The target is the 1,6-anhydro-N-acetylmuramyl-L-alanine amidase AmpD from Gammaproteobacteria.

Target sequence: MHTDQHWLSEASQVPSPNFDDRPDPDDISLLVIHCISLPPGEFGNACIDQLFCNRLNPDEHPYFKEIHQLTVSSHLVIKRSGEIVQYVPFDKRAWHAGQSNYEGRERCNDFSIGIELEGTEAVPYTEAQYLELAAVVKTLLATYPGLSGQRITGHSDIAPGRKTDPGESFDWQKFYCLLGK

Starting nanobody, numbered sequentially: QVQLVESGGGLVQAGGSLRLSCAASGRPISIYAVGWFRQAPGKEREFVAAIGAGGGSTYYADSVKGRFTISRDNAKNTVYLQMNSLKPEDTAVYYCAATVPLRLTIGAEEYTYWGQGTQVTVSS

Modelled complex:
């Protein structure tokens, strides 16, 4: 696993239009872990791809009527199976963090990579997801010198009082153990 | 559009219990994240508890964790807040709110639909 011009070699590429330039493209210095499922609690479909590419059909589910106009993205989604999808090259700013702060620095989209785990805050993530997340993060740490094992957070940590993902169902100890191997 | 109506508030002695209800109409409550917020006189509105759409993720403010339980009954189109071991500092107007987020949210500014509120008064 490696990167090629800021695209992960083992990811399926589904380019999103929902990105712009980082203020400093060399400042890639934070990893943010999220969770996502569309519709909520449903897995294994194309709806996340459709949302991030502004193609979510509002008529397919009552939930989609409420969200189909959102312009959001993350860099990666790791599906329940461990399949990796990349939407935004790592040197570009994805729109995943919202109002955020990391160690006194606001606007975490500017300097972070957003990684979504397909899941919910209540349901355990899969073994395949943990293995692939660890492999992806090792590759990113080796590629971008601003990243470190000390600069990996949940959305909840950069948006306290606002967000809860990836939730208590995410086993940080297990993840760090796998990352150390 | 979903409409929300809270009920179950009232006067209760410290250490007592109340169950608040948030009845939804117009749309199925199952597609919403639903939160309870409260506002005491002269204070800012604060988060109490939330339950996510779909898989039923829950989250609680530290001040109520272990005492309050949020739950949902989709067949009755209703969300509940069971409040146990009530304290005088729990006195507030309690608001039910709903939104359709990508994932569970606890920030009041992200909630679109709001009920009118129900008063809870805990006497010492």
């Amino acid at each position: 696993m490696h990167t090629d011009q800021h695209w992960l070699s083992e990811a399926s590429q589904v380019p999103s239009p929902n990105f712009d330039d980082r203020p400093d493209p060399d400042d890639i210095s934070l990893l943010v872990i999220h969770c996502i499922s569309l519709p909520p609690g449903e897995f294994g479909n194309a709806c996340i791809d459709q949302l991030f590419c502004n193609r979510l059909n509002p008529d397919e589910h009552p939930y989609f009527k409420e969200i189909h106009q959102l312009t959001v993205s993350s860099h990666l989604v790791i599906k329940r199976s461990g399949e990796i999808v990349q939407y935004v090259p790592f040197d570009k700013r994805a729109w995943h963090a919202g109002q955020s702060n990391y160690e006194g620095r606001e606007r975490c989209n500017d300097f972070s990579i957003g990684i979504e785990l397909e899941g919910t805050e209540a349901v355990p993530y899969t073994e395949a997801q943990y293995l692939e997340l660890a492999a992806v993060v090792k590759t990113l740490l080796a590629t971008y010198p601003g990243l470190s094992g000390q600069r990996i957070t949940g959305h909840s940590d950069i948006a306290p009082g606002r967000k809860t993902d990836p939730g208590e169902s995410f086993d940080w100890q297990k993840f760090y153990c796998l990352l150390g191997k | 559009q979903v409409q929300l109506v809270e009920s179950g508030g009232g006067l209760v002695q410290a250490g007592g219990s109340l169950r608040l209800s948030c009845a939804a109409s117009g749309r199925p409550i199952s597609i919403y994240a639903v939160g309870w917020f409260r506002q005491a006189p002269g204070k800012e509105r604060e988060f109490v508890a939330a339950i996510g759409a779909g898989g039923g993720s829950t989250y609680y403010a530290d001040s109520v964790k272990g005492r309050f339980t949020i739950s949902r009954d989709n067949a009755k189109n209703t969300v509940y807040l069971q409040m146990n071991s009530l304290k005088p500092e729990d006195t507030a107007v309690y608001y039910c709110a709903a939104t359709v987020p990508l994932r569970l949210t606890i920030g009041a500014e992200e909630y679109t639909y709001w009920g009118q509120g129900t008063q809870v008064t805990v006497s010492s």

All structures and binding effects here are computed rather than measured, and may be mistaken.

Could you check whether I31F with L102V gives the target a stronger partner than the template, our best design so far? The binder's I31, in CDR1, rests on the target's P62 and Y63, and L102, in CDR3, on its L51. No, the predicted partner is far weaker. The mutant has no reliable pose. Phenylalanine may crowd one helical patch, or valine fall short of the other.

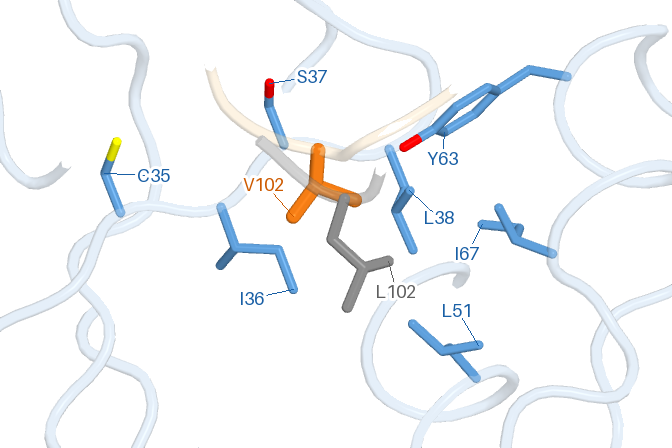
L102V near the target's I36, L51 and Y63, with the old side chain gray, the new one orange and target residues blue. The close-ups each come from a single predicted structure, whose polar contacts are dashed; the discussion ignores those that don't recur across predictions.

Does L102V with G107N bring about stronger binding? L102 leans on the target's L51, while G107, also in CDR3, grazes its G161 and R162. No, predicted binding weakens sharply, with no dependable placement. L102V is again a suspect, but it never appears alone.

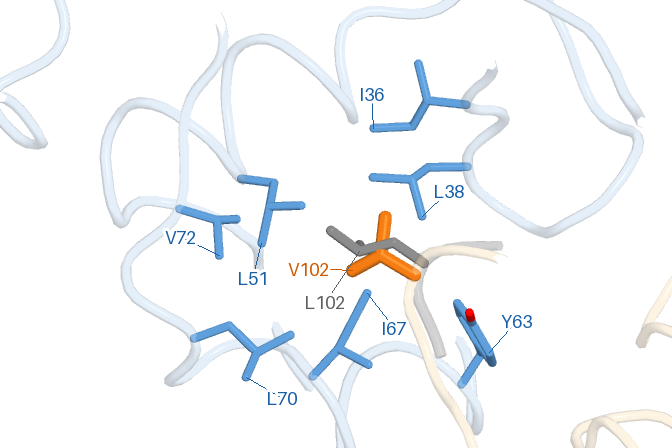
L102V among the target's I36, L38, L51 and I67.

Does A53T with G107S reduce binding? A53, in CDR2, sits against the target's P40, and G107 skims its G161 and R162. Yes, a large reduction is predicted, and the binding geometry is uncertain. Both edits enlarge tiny residues, perhaps where room is scarce.

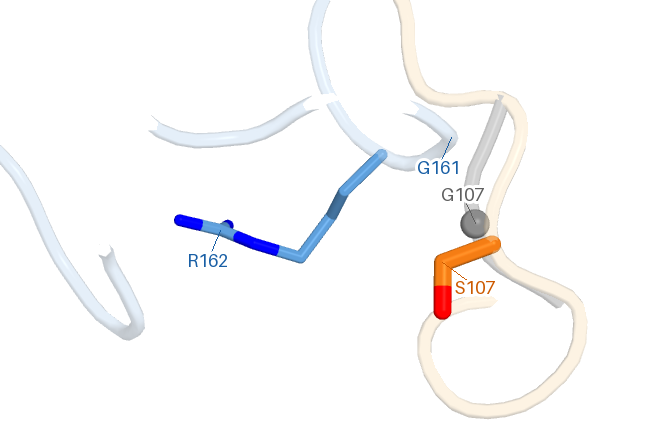
G107S beside the target's G161 and R162.

Is there any binding benefit from L104F? This CDR3 leucine hydrogen-bonds through its backbone to the target's E121. Yes, there is a predicted benefit, and this mutant becomes the template. F104 packs against E121 instead, while the binder's V100 and R103 lose packing on the target's I67 and D165, respectively. The broad ring may cover the glutamate's carbon stem better than leucine does.

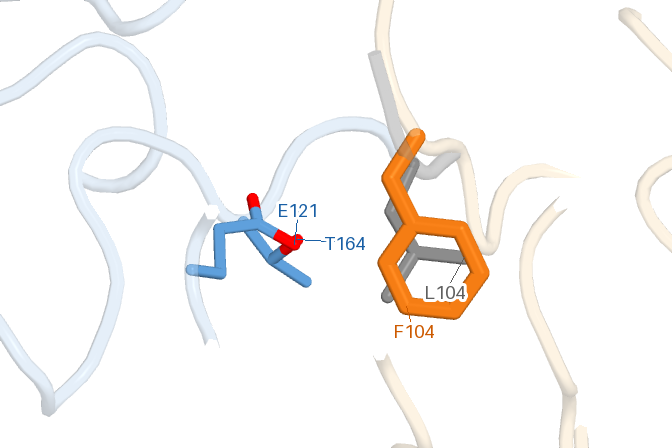
L104F beside the target's E121 and T164.

Does R103G improve binding, or is it a liability? R103, in CDR3, lies against H34 and forms a salt bridge with E116, both on target strands. It is a severe predicted liability. Glycine merely brushes the target's Y63 and K163. The binder's L102 and F104 gain backbone hydrogen bonds to K163, but its E110 loses a salt bridge there. Those new bonds apparently cannot replace a long, positive side chain reaching an acidic site.

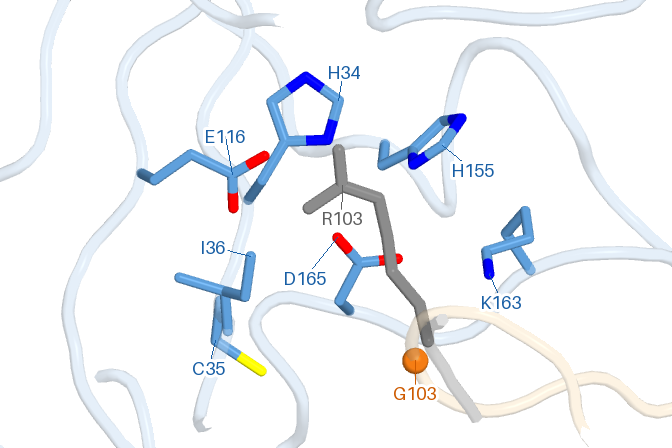
R103G near the target's H34, E116 and D165.

Would S57R with I106W give the target a stronger partner? S57, in CDR2, lightly touches the target's T120, E121 and A122. I106, in CDR3, packs on its G161, R162 and T164 and pairs backbones with R162. No, the modelled partner is much weaker, with no trustworthy pose. Tryptophan may disrupt that pairing, or arginine may be too long.

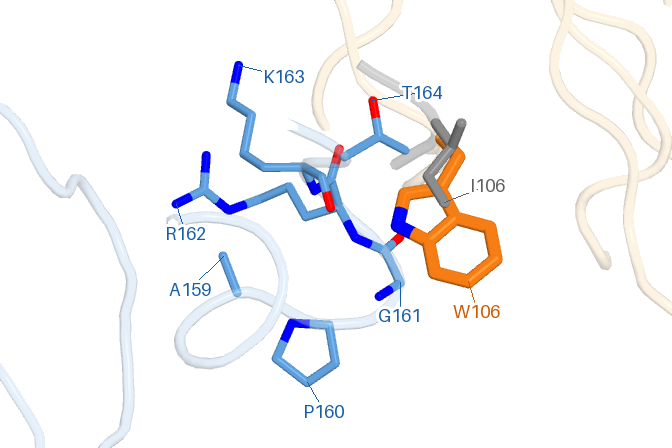
I106W overlaid on the template's pose, near the target's G161, R162 and T164.

Does Y59F with R103G strengthen binding? Y59, in CDR2, rests on the target's T164, and R103 engages its H34 and E116. No, computed binding falls steeply. F59 keeps the T164 contact, the earlier R103G changes recur, and the binder's G107 pairs backbones with the target's G161. Removing arginine was very costly alone, so we learn little about Y59F.

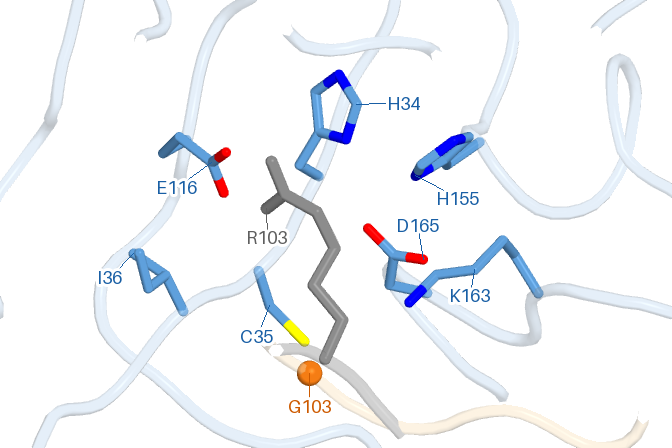
R103G with the target's H34, E116 and K163.

Does G56L with V100Y reduce binding? G56, in CDR2, just reaches the target's A122, and V100, in CDR3, packs on its helical Y63 and E66. Yes, predicted binding drops greatly, and no convincing pose emerges. Either larger side chain could prevent a close approach.

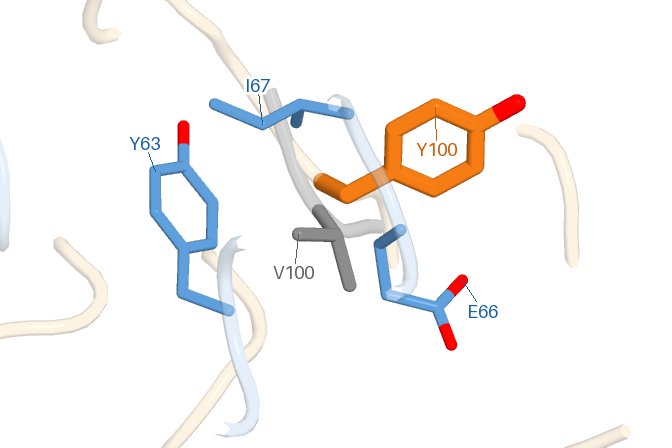
V100Y beside the target's Y63, E66 and I67.

Do we get any benefit from A53L with T105E? A53 meets the target's P40, and T105, in CDR3, hydrogen-bonds to the backbone of its R162. None; the pair is a major predicted liability, with no settled pose. Leucine may be too bulky, and glutamate, despite positive charges nearby, cannot donate a hydrogen bond as threonine's hydroxyl can.

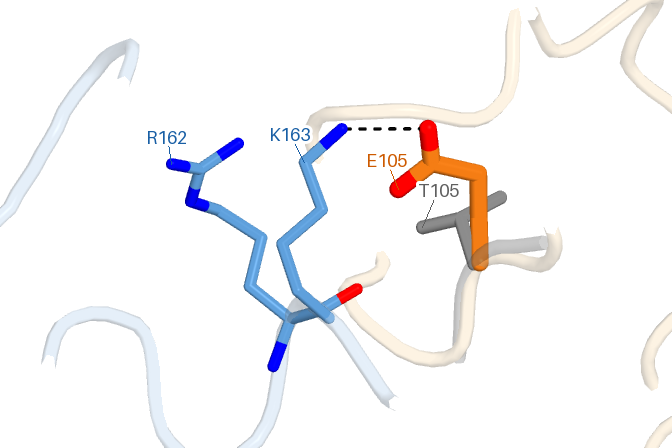
T105E beside the target's R162 and K163.

Does R27W with R103F improve binding, or hurt it? R27, in CDR1, forms a salt bridge with the target's E66, as R103 does with its E116. It is predicted to hurt badly, leaving the pose unresolved. Neutral rings cannot make either bridge, which is the likely problem.

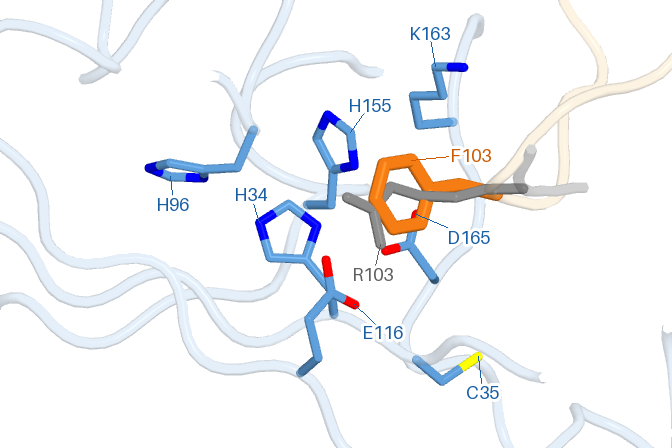
R103F near the target's H34, E116 and D165.

Can you tell whether V100N with G107E makes a stronger partner? V100 sits on the target's Y63 and E66, and G107 is at the edge of its G161 and R162. No, we expect a far weaker one, with no reliable placement. Polar asparagine may suit the aromatic surface poorly, or position 107 may need glycine's compactness.

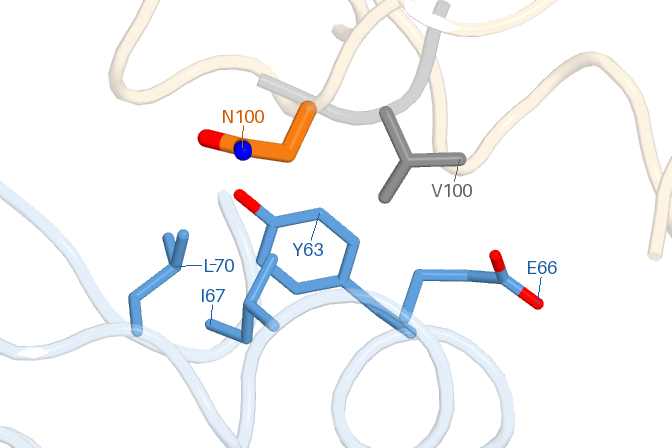
V100N near the target's Y63, E66, I67 and L70.

Does V100D with R103Y bring about stronger binding? V100 contacts the target's Y63 and E66, and R103 its H34 and E116. No, modelled binding weakens greatly, and the orientation is uncertain. Aspartate would put like charges together at E66, while tyrosine would leave E116 without its positive partner.

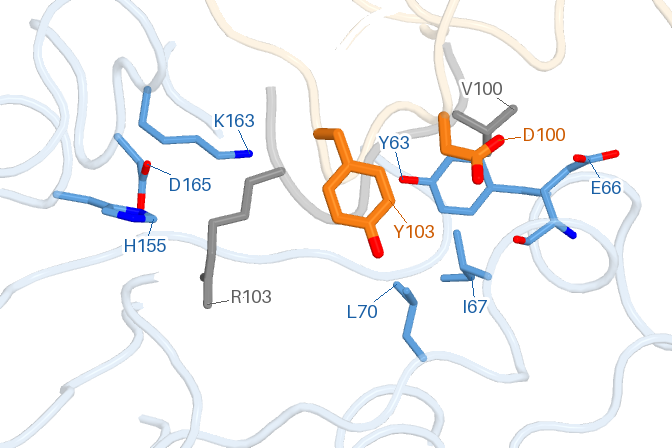
R103Y and V100D overlaid on the template's pose, near the target's Y63, E66, K163 and D165.

Does G56A with F104L reduce binding? G56 grazes the target's A122, and F104 packs on its E121. Yes, the predicted loss is large. A56 packs on the target's T120, but L104 only skims its E121, K163 and T164. The binder's R103 regains packing on the target's D165, and G107 pairs backbones with its G161. Undoing the helpful L104F probably contributes, though G56A may too.

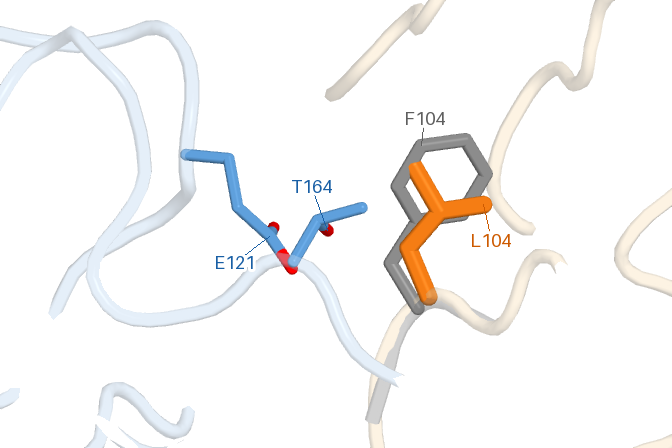
F104L beside the target's E121 and T164.

Is there any benefit from S57D with Y113F? S57 brushes the target's T120, E121 and A122, and Y113, in CDR3, hardly reaches its E66. Yes, a benefit is predicted, and both edits join the template. D57 packs on E121 and hydrogen-bonds to the backbones of E121 and A122, while F113 makes no lasting contact. The binder's R103 adds a backbone hydrogen bond to the target's K163. Aspartate accepting bonds from the loop is a plausible explanation, but neither edit is tested alone.

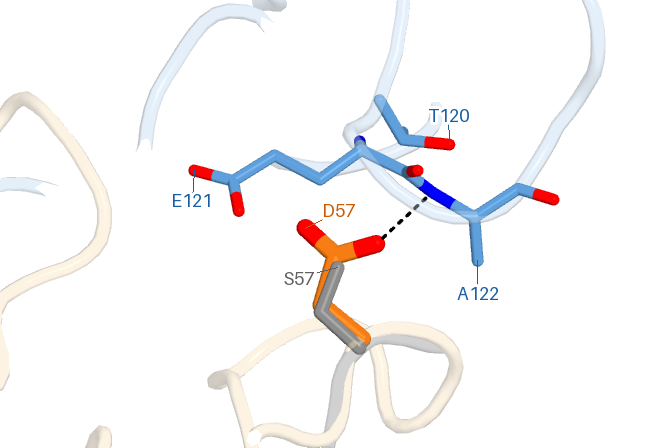
S57D beside the target's T120, E121 and A122.

Does Y59Q with P101V improve binding, or is it a liability? Y59 lies on the target's T164, and P101, in CDR3, hydrogen-bonds through its backbone to the target's Y63. It improves predicted binding, and both edits are kept. Q59 and V101 preserve those contacts. The binder's R103 gains packing on the target's K163 and a hydrogen bond to its C35 backbone, losing one to its H96 backbone. Replacing proline might let CDR3 settle differently, but the contacts give no clear explanation.

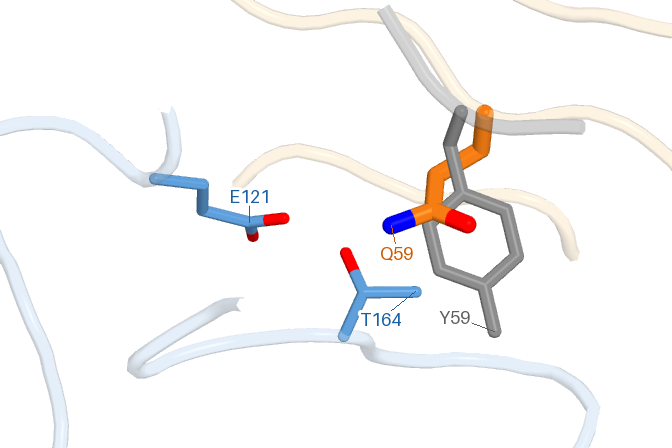
Y59Q near the target's E121 and T164.

This mutant is the best overall, carrying S57D, Y59Q, P101V, L104F and Y113F. It has a confidently modelled interface and is predicted to bind far better than the starting nanobody.

Final sequence: QVQLVESGGGLVQAGGSLRLSCAASGRPISIYAVGWFRQAPGKEREFVAAIGAGGGDTQYADSVKGRFTISRDNAKNTVYLQMNSLKPEDTAVYYCAATVVLRFTIGAEEYTFWGQGTQVTVSS

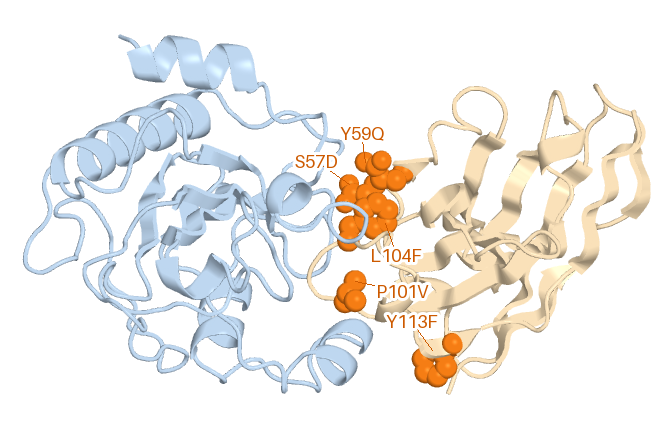
The final complex, with the target pale blue, the binder pale orange and the changed side chains as orange spheres.

So what does this target want? The predictions favor arginine at binder position 103, reaching the target's H34, C35, E116 and D165. Along the target's G161 to T164 loop, they favor the binder's hydrogen-bonding T105, aliphatic I106 and acidic E110. Nonpolar I31, A53, V100 and L102 cover the target's P40, I36, L51, P62 and Y63, while the binder's R27 and framework K65 pair with the target's E66 and E168.

Near the target's E121, the predictions favor phenylalanine at 104, although its packing is no longer evident in the final model. Aspartate at 57 fits there too, despite the neighboring like charge, and was kept together with F113, as Q59 was with V101.

Above all, the predictions argue against removing R103. More tentatively, since these edits came only in pairs, they discourage enlarging the binder's A53, G56, I106 or G107, shortening L102, or making V100 bulky or polar.